# Reading a nanobody interface with a PqqD family protein

The target is a PqqD family protein, or possibly one domain of it. The site is a largely helical, methionine-rich surface, bordered by a loop with aromatic and acidic residues.

Target sequence: MSKVVDITDKLNFEESPKLVIRGELYTVNDSAEAMLKMMAYFDDQPTAKTVVEVYEILFSEEDRNRINALKLNFQDLTTIIKAAMDLVRGADDDEESPS

The binder is a 118-residue nanobody, with this starting sequence: QVQLQESGGGLVQAGGSLRLSCAASAALDSRYVMGWYRQAPGKERAAAAAALYNGNTAAADSVKGRFTISRDNAKNTVYLQMNSLKPEDTAVYYCAAFDRDELRVAYWGQGTQVTVSS

The two are predicted to dock like this:
């Protein structure tokens, strides 16, 4: 399949943000519990932070298993996590998010 | 610029209760997660509670069931109800506005001291 399809009208917007990877939806956790954990990791103290902690906060175990099954390299996984973090950040603009 | 002003701290006996308030000088919309950090003597500052604009809340495991955060968007105010206080809850409590777009704290309060005597 070489088409790009906008499925915005088919999604329930009252729920958490989602990523599309190869046509599959993965839910990004923006719950209050996830945000509290983010507040702990993204303070202004100089600490070592890892991609793994953010990954575990943003995605459920079920979705992480599905992502891991894609057998992506580390750079691809980092790209997914950054996309998820960008969704958590939101935007000032309507549907566009120029970060 | 938004200023965050805490109030309600003080000295309380173990088992007692306090309610902290944090008034923001301007409206903070859904971009911001409002919350409370605390810094106990000799410890790093730690996130204690968070309230989303939609009213969903969370508290850290160490205080879950004892601390309840609430957010009144109409009054630009967030509250921390602290029950069953223990001496280990002694800390400076900071109100914070966490910017979910930038993934950092955008505004800090000055802090209010809570001291729980045994």

All structures and binding effects here are computed predictions, with no experimental measurements behind them. Numbering is sequential along each chain and follows no antibody scheme.

Initially, the binder's Val33, in the CDR1 loop, rests on target Met35. In CDR2, Ala50, Leu52 and Ala58 cover target Ala32, Glu33, Met35 and Leu36. In CDR3, Phe98 and Leu103 reach target Met38, Met39, Phe42 and Arg89. Framework Tyr37 hydrogen-bonds to the backbone of target Met39.

Each design is made from the running best, and its replacements carry forward only if it improves on it.

## The CDR2 face and neighboring loops

Design 1 puts isoleucine in place of Ala50, leucine in place of Ala58 and arginine in place of Leu103. Computed binding goes down sharply. No reliable pose emerges, so explanations are tentative: the larger CDR2 residues may crowd target Leu36, and Arg103 brings positive charge where leucine touched target Phe42 and Arg89.

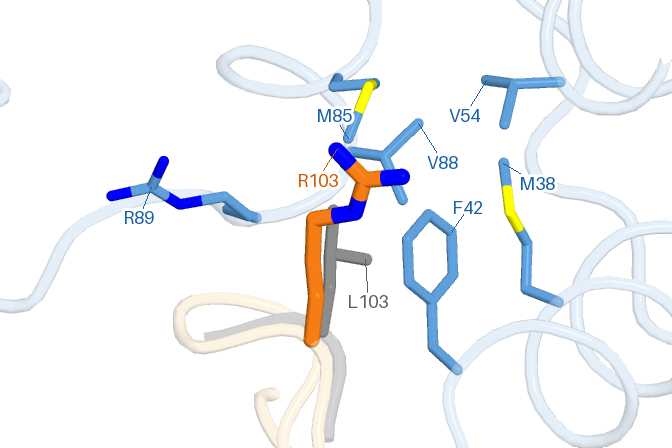
Arginine (new, orange) in place of Leu103 (old, gray), overlaid on the earlier pose, with target Phe42, Met85 and Arg89 (blue). The close-ups each come from a single predicted structure, whose polar contacts are dashed; the description keeps to bonds found in a majority of the models.

Design 2 has tyrosine in place of both Thr57 and Phe98, and glutamate in place of Leu103. Computed binding is essentially unchanged. Position 57 stays peripheral, Tyr98 loses target Met38, and Glu103 moves to target Met85. New packing by framework Tyr37 and Trp108 on target Phe42 may offset the losses.

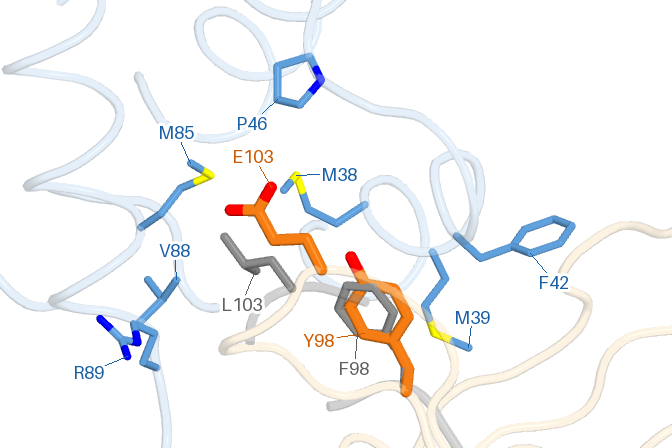
Glutamate in place of Leu103 and tyrosine in place of Phe98, near target Met39, Phe42 and Met85.

With arginine in place of Val33 and serine in place of Asp101, design 3 is computed to be very unfavorable. Its pose is uncertain. Valine lay against target Met35, and a long, charged side chain probably suits that nonpolar spot poorly.

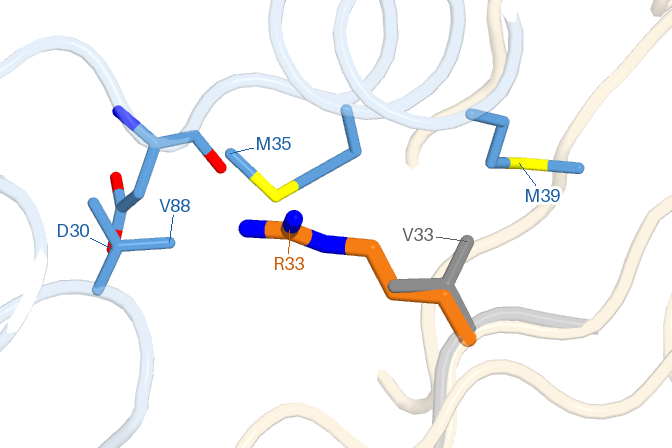
Arginine in place of Val33, overlaid on the earlier pose beside target Met35 and Met39.

Design 4 takes isoleucine in place of Leu52, glycine in place of Ala58 and proline in place of Asp101. The predicted effect is about neutral. Both CDR2 positions loosen their hold around target Ala32. Perhaps in compensation, binder Pro101 and Arg100 gain hydrogen bonds to target Arg89 and Val88, and binder Lys64 pairs with target Glu33.

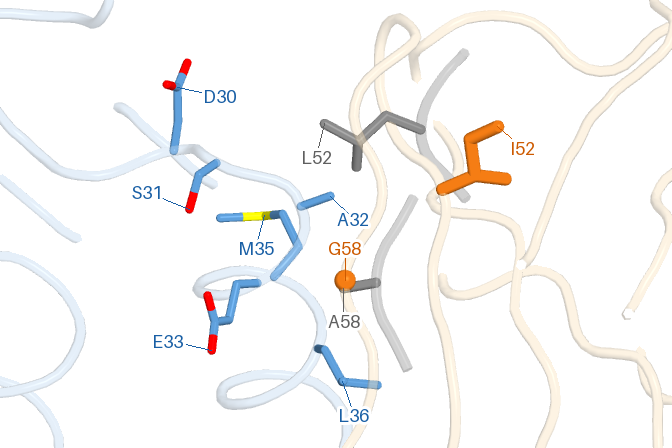
Glycine in place of Ala58 and isoleucine in place of Leu52, facing target Ala32, Glu33, Met35 and Leu36.

Design 5 combines glutamine in place of Arg31, tryptophan in place of Ala50 and tyrosine in place of Glu102. Computed binding goes far down, with no dependable pose. Of the old residues only Ala50 was closely packed, against target Leu36, so a lack of room for tryptophan is plausible.

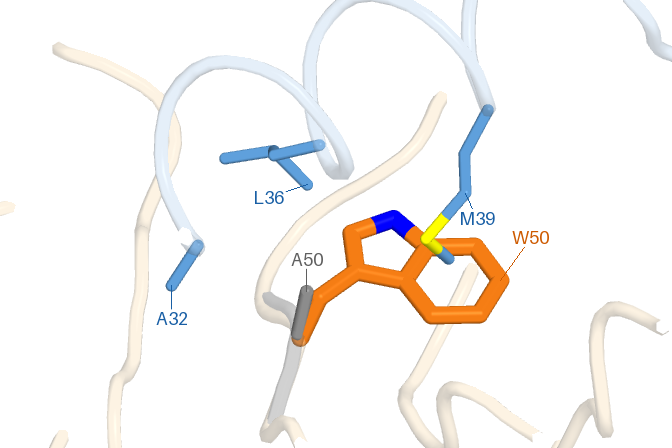
Tryptophan in place of Ala50, overlaid on the earlier pose near target Leu36 and Met39.

Isoleucine in place of Val33, Leu52 and Ala58 gives design 6 a strongly negative predicted effect. The binder again cannot be placed reliably. The replacements are all nonpolar, which suggests a problem of shape against the target helix; position 58 grows most.

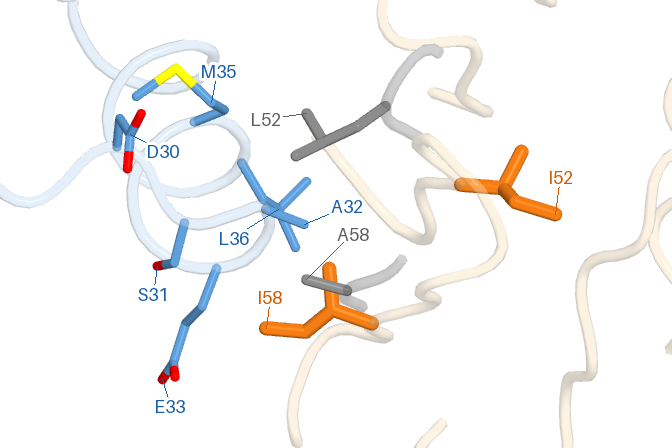
Isoleucine in place of Ala58 and Leu52, with target Ala32, Met35 and Leu36.

## CDR3 and the methionine patch

Design 7 puts tyrosine in place of Arg31 and tryptophan in place of Phe98. Computed binding goes up, making this the running best. Tyr31 leans on target Arg89, whereas arginine had no stable partner. Trp98 keeps target Met38 and Met39, trades Phe42 for Met85, and hydrogen-bonds to the backbone of Tyr41. Tryptophan's ring offers an NH donor that phenylalanine lacks.

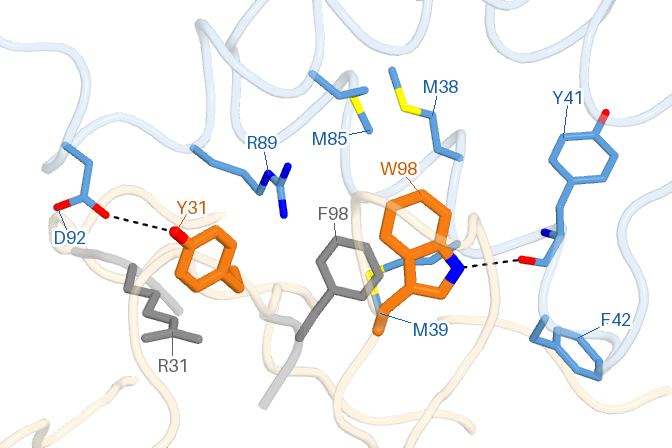
Tryptophan in place of Phe98 and tyrosine in place of Arg31, with target Met38, Met39, Tyr41 and Arg89.

Design 8, with valine in place of Ser30 and phenylalanine in place of Trp98, is computed to be unfavorable. Position 30 only grazes the target either way. Phe98 regains target Phe42 but gives up Met85 and the Tyr41 bond, which makes it the likelier cause.

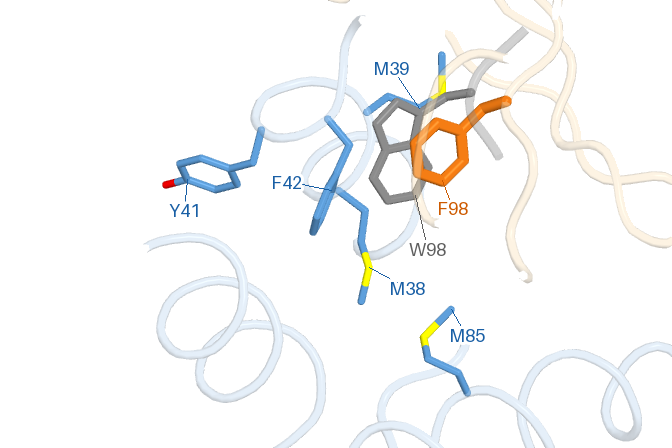
Phenylalanine in place of Trp98, among target Met38, Met39, Tyr41, Phe42 and Met85.

In design 9, serine in place of Glu102 and proline in place of Arg104 send computed binding steeply down. Position 102 was marginal already. Arg104 lay against target Asp44, while proline meets target Pro46, and binder Trp98 loses target Met38. Proline removes a charge beside an acidic loop and may also distort CDR3.

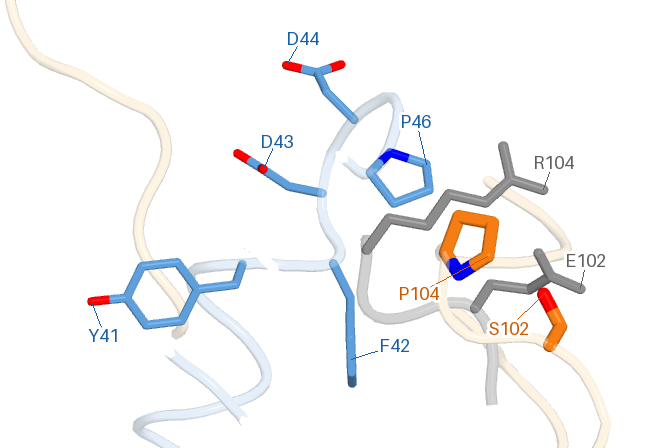
Proline in place of Arg104 and serine in place of Glu102, near target Asp44 and Pro46.

Design 10 has serine in place of Asp101, arginine in place of Leu103 and leucine in place of Val105. The predicted effect is strongly negative. Removing Asp101 ends a close approach to the similarly charged target Asp86. However, position 103 leaves target Val54 for Met85, and position 105 leaves target Phe42. The lost nonpolar packing may outweigh that relief.

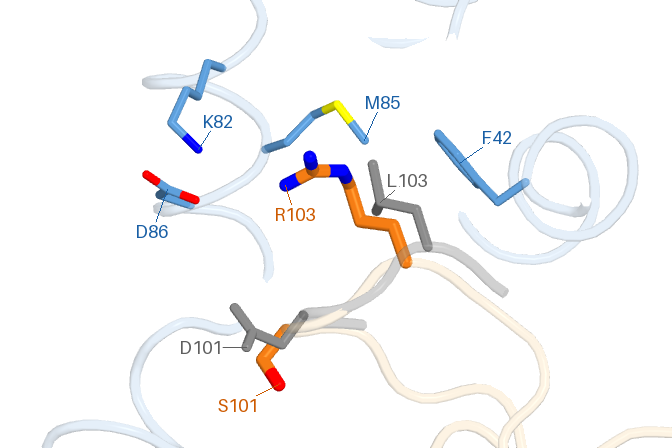
Arginine in place of Leu103 and serine in place of Asp101, with the old binder overlaid on the new pose near target Met85 and Asp86.

Design 11 has leucine in place of Arg100 and threonine in place of both Asp101 and Val105. It is computed to be favorable and becomes the running best. Leu100 settles on target Met85 and Val88, giving up arginine's hydrogen bond, while Thr105 only brushes target Phe42. The gain may come from removing like charges near target Arg89 and Asp86, helped by a new hydrogen bond from binder Ser30 to that arginine.

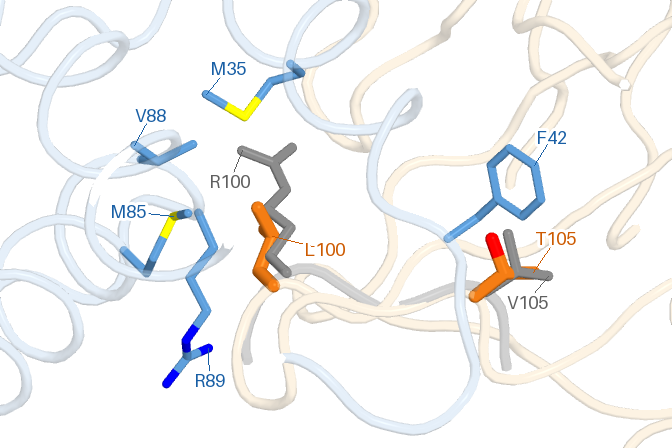
Leucine in place of Arg100 and threonine in place of Val105, with target Phe42, Met85, Val88 and Arg89.

## Around target Arg89 and Met35

With phenylalanine in place of Tyr31 and glycine in place of Thr57, computed binding goes down in design 12. Lacking the hydroxyl, Phe31 still touches target Arg89 but no longer hydrogen-bonds to it. Position 57 stays peripheral, but the pose moves, and binder Val33 and Tyr37 lose their packing on target Met35 and Met39.

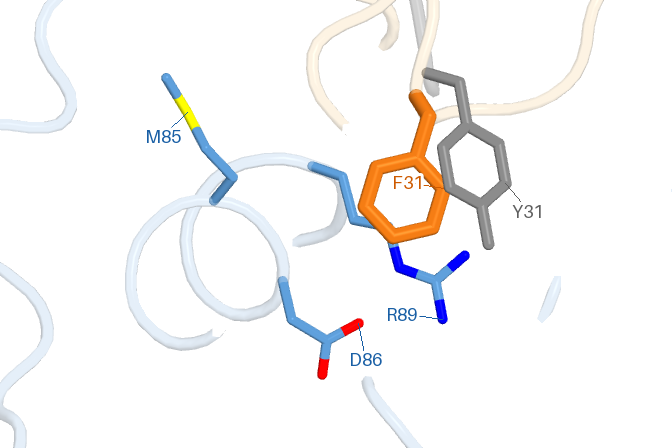
Phenylalanine in place of Tyr31, beside target Asp86 and Arg89.

Design 13 uses phenylalanine in place of Leu52 and aspartate in place of Glu102, with a negative predicted effect. Phe52 keeps target Met35 but loses Ala32. Asp102 gains a salt bridge to target Lys82, apparently too little to compensate as binder Ser30 and Val33 part from target Arg89 and Met35.

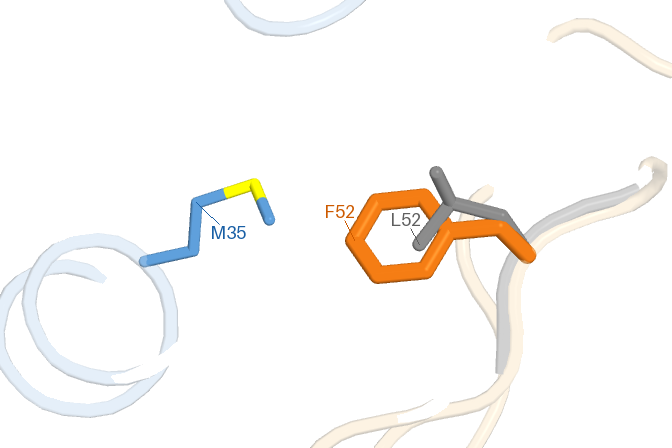
Phenylalanine in place of Leu52 near target Met35, with the old binder overlaid on the new pose.

Design 14 brings threonine in place of Tyr31, serine in place of Trp98 and tryptophan in place of Leu100. It is computed to be highly unfavorable. In a shifted pose, Trp100 spreads across the target's methionines, but Ser98 and Thr31 lose the hydrogen bonds to target Tyr41 and Arg89. A large ring nearby seems no substitute for those interactions.

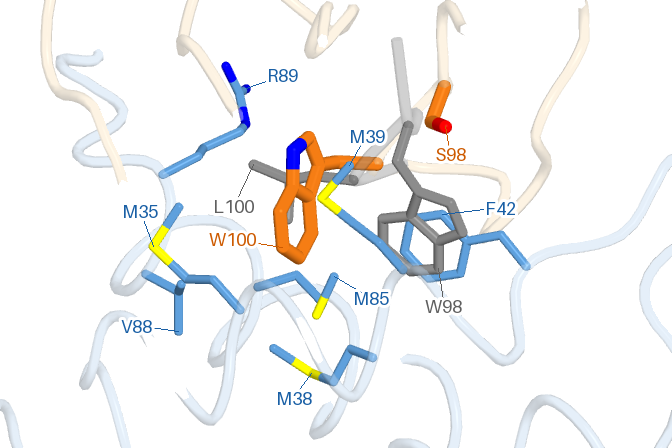
Tryptophan in place of Leu100 and serine in place of Trp98, among target Met35, Met38, Met39, Phe42 and Met85.

Design 15 brings aspartate in place of Tyr31, isoleucine in place of Val33 and serine in place of Asp99. The predicted effect is positive, and this becomes the running best. Asp31 forms a salt bridge with target Arg89, Ile33 keeps target Met35, and position 99 still has no stable contact. Binder Thr101 also gains a hydrogen bond to target Arg89, and binder Arg104 a salt bridge to target Asp44. Better charge pairing is a likely reason, though no replacement is isolated.

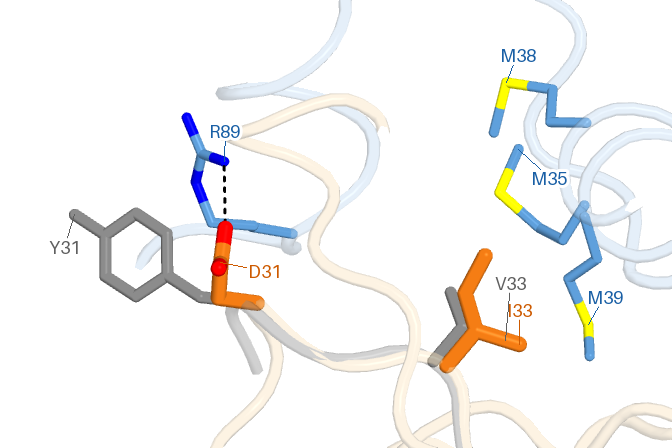
Aspartate in place of Tyr31 and isoleucine in place of Val33, with target Met35 and Arg89.

## The Phe42 loop and adjoining helix

In design 16, valine in place of Thr57, phenylalanine in place of Trp98 and serine in place of Thr101 take computed binding far down. Position 57 remains marginal. Phe98 loses the bond to the target's Tyr41 backbone and Ser101 the bond to target Arg89, showing how conservative replacements can remove specific polar contacts.

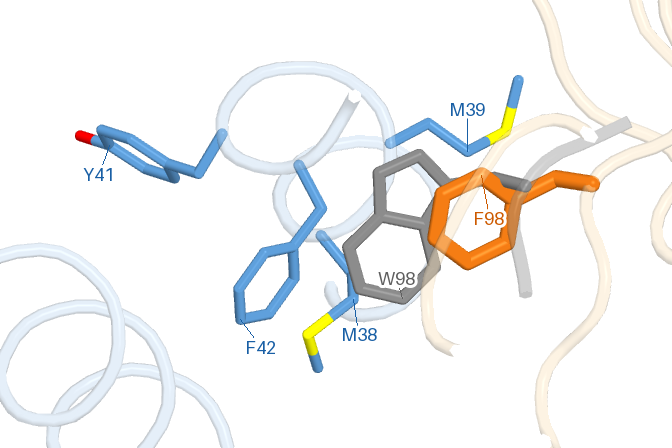
Phenylalanine in place of Trp98, beside target Met38, Met39, Tyr41 and Phe42.

Design 17 carries valine in place of Thr57, aspartate in place of Glu102 and isoleucine in place of Leu103. The predicted effect is large and negative. The first two still only skim the target, but position 103 moves from target Val54 to Phe42. Branching nearer the backbone may rearrange CDR3, since binder Trp98 loses its hydrogen bond and Arg104 its salt bridge.

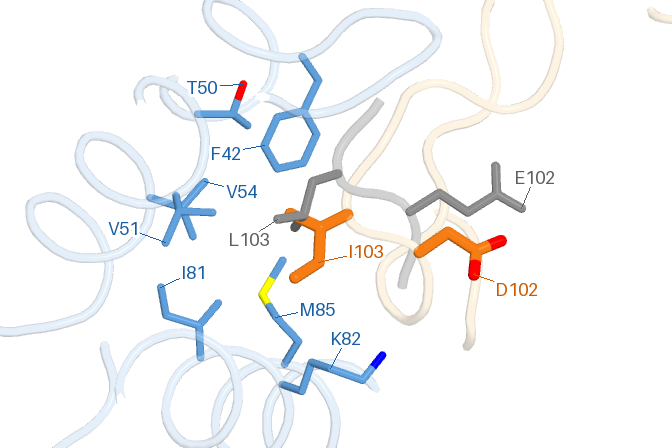
Isoleucine in place of Leu103 and aspartate in place of Glu102, near target Phe42, Val54 and Met85.

Design 18 places valine in place of Ala50, phenylalanine in place of Leu52 and arginine in place of Glu102. Computed binding goes down markedly. Arg102 stays peripheral and the larger CDR2 residues keep their partners, yet binder Ile33 and Tyr37 lose target Met35 and Met39. The added bulk may prop the surfaces apart.

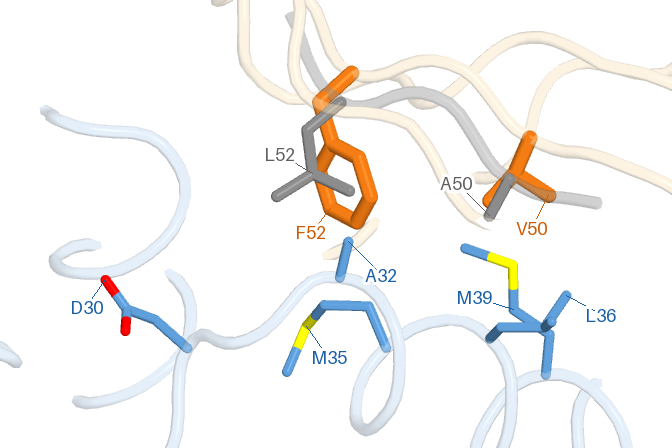
Phenylalanine in place of Leu52 and valine in place of Ala50, facing target Ala32, Met35, Leu36 and Met39.

Design 19, with arginine in place of Asp31, phenylalanine in place of Trp98 and isoleucine in place of Thr105, is computed to be very unfavorable. The salt bridge to target Arg89 gives way to a like-charge pairing, and the bond to target Tyr41 disappears. Ile105 touches target Asp43, probably a poor partner for a nonpolar side chain.

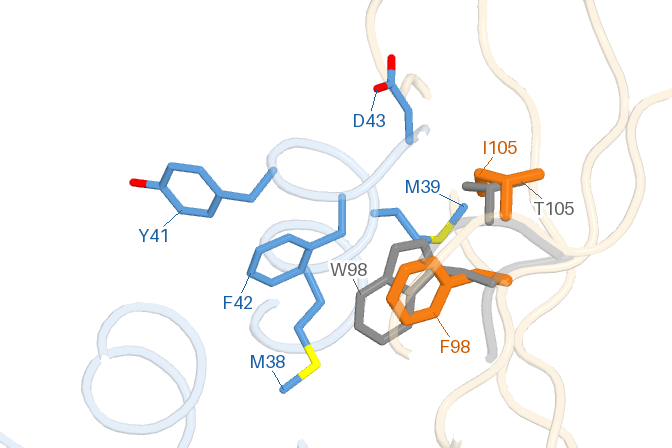
Phenylalanine in place of Trp98 and isoleucine in place of Thr105, with target Tyr41, Phe42 and Asp43.

## The whole interface

Design 15 is the overall best, with predicted binding far above the start. Built through designs 7 and 11, it differs from the start in having Asp31, Ile33, Trp98, Ser99, Leu100, Thr101 and Thr105.

Final sequence: QVQLQESGGGLVQAGGSLRLSCAASAALDSDYIMGWYRQAPGKERAAAAAALYNGNTAAADSVKGRFTISRDNAKNTVYLQMNSLKPEDTAVYYCAAWSLTELRTAYWGQGTQVTVSS

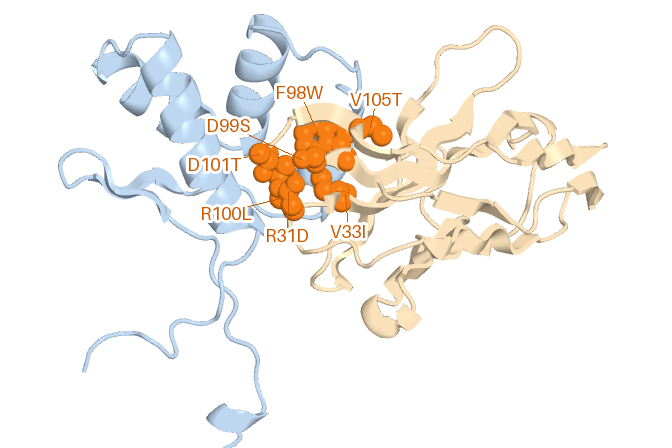
The final complex, with the target pale blue, the binder pale orange and side chains changed from the start as orange spheres.

Because replacements came in groups, preferences at single positions are inferences. At the center, the predictions favor binder Trp98, which covers target Met38 and Met39 and hydrogen-bonds to the Tyr41 backbone. Around it they favor aliphatic residues: Ile33 on target Met35, Leu100 on target Met85 and Val88, and Leu103 on target Val54. Framework Tyr37 holds target Met39 and Phe42.

At the rim, they favor complementary polar groups, with binder Asp31 and Thr101 facing target Arg89 and binder Arg104 facing target Asp44. In CDR2, they favor keeping Ala50, Leu52 and Ala58 against the target helix.

They disfavor extra bulk at those CDR2 positions, arginine at binder positions 31, 33 or 103, proline at 104, and giving up Trp98.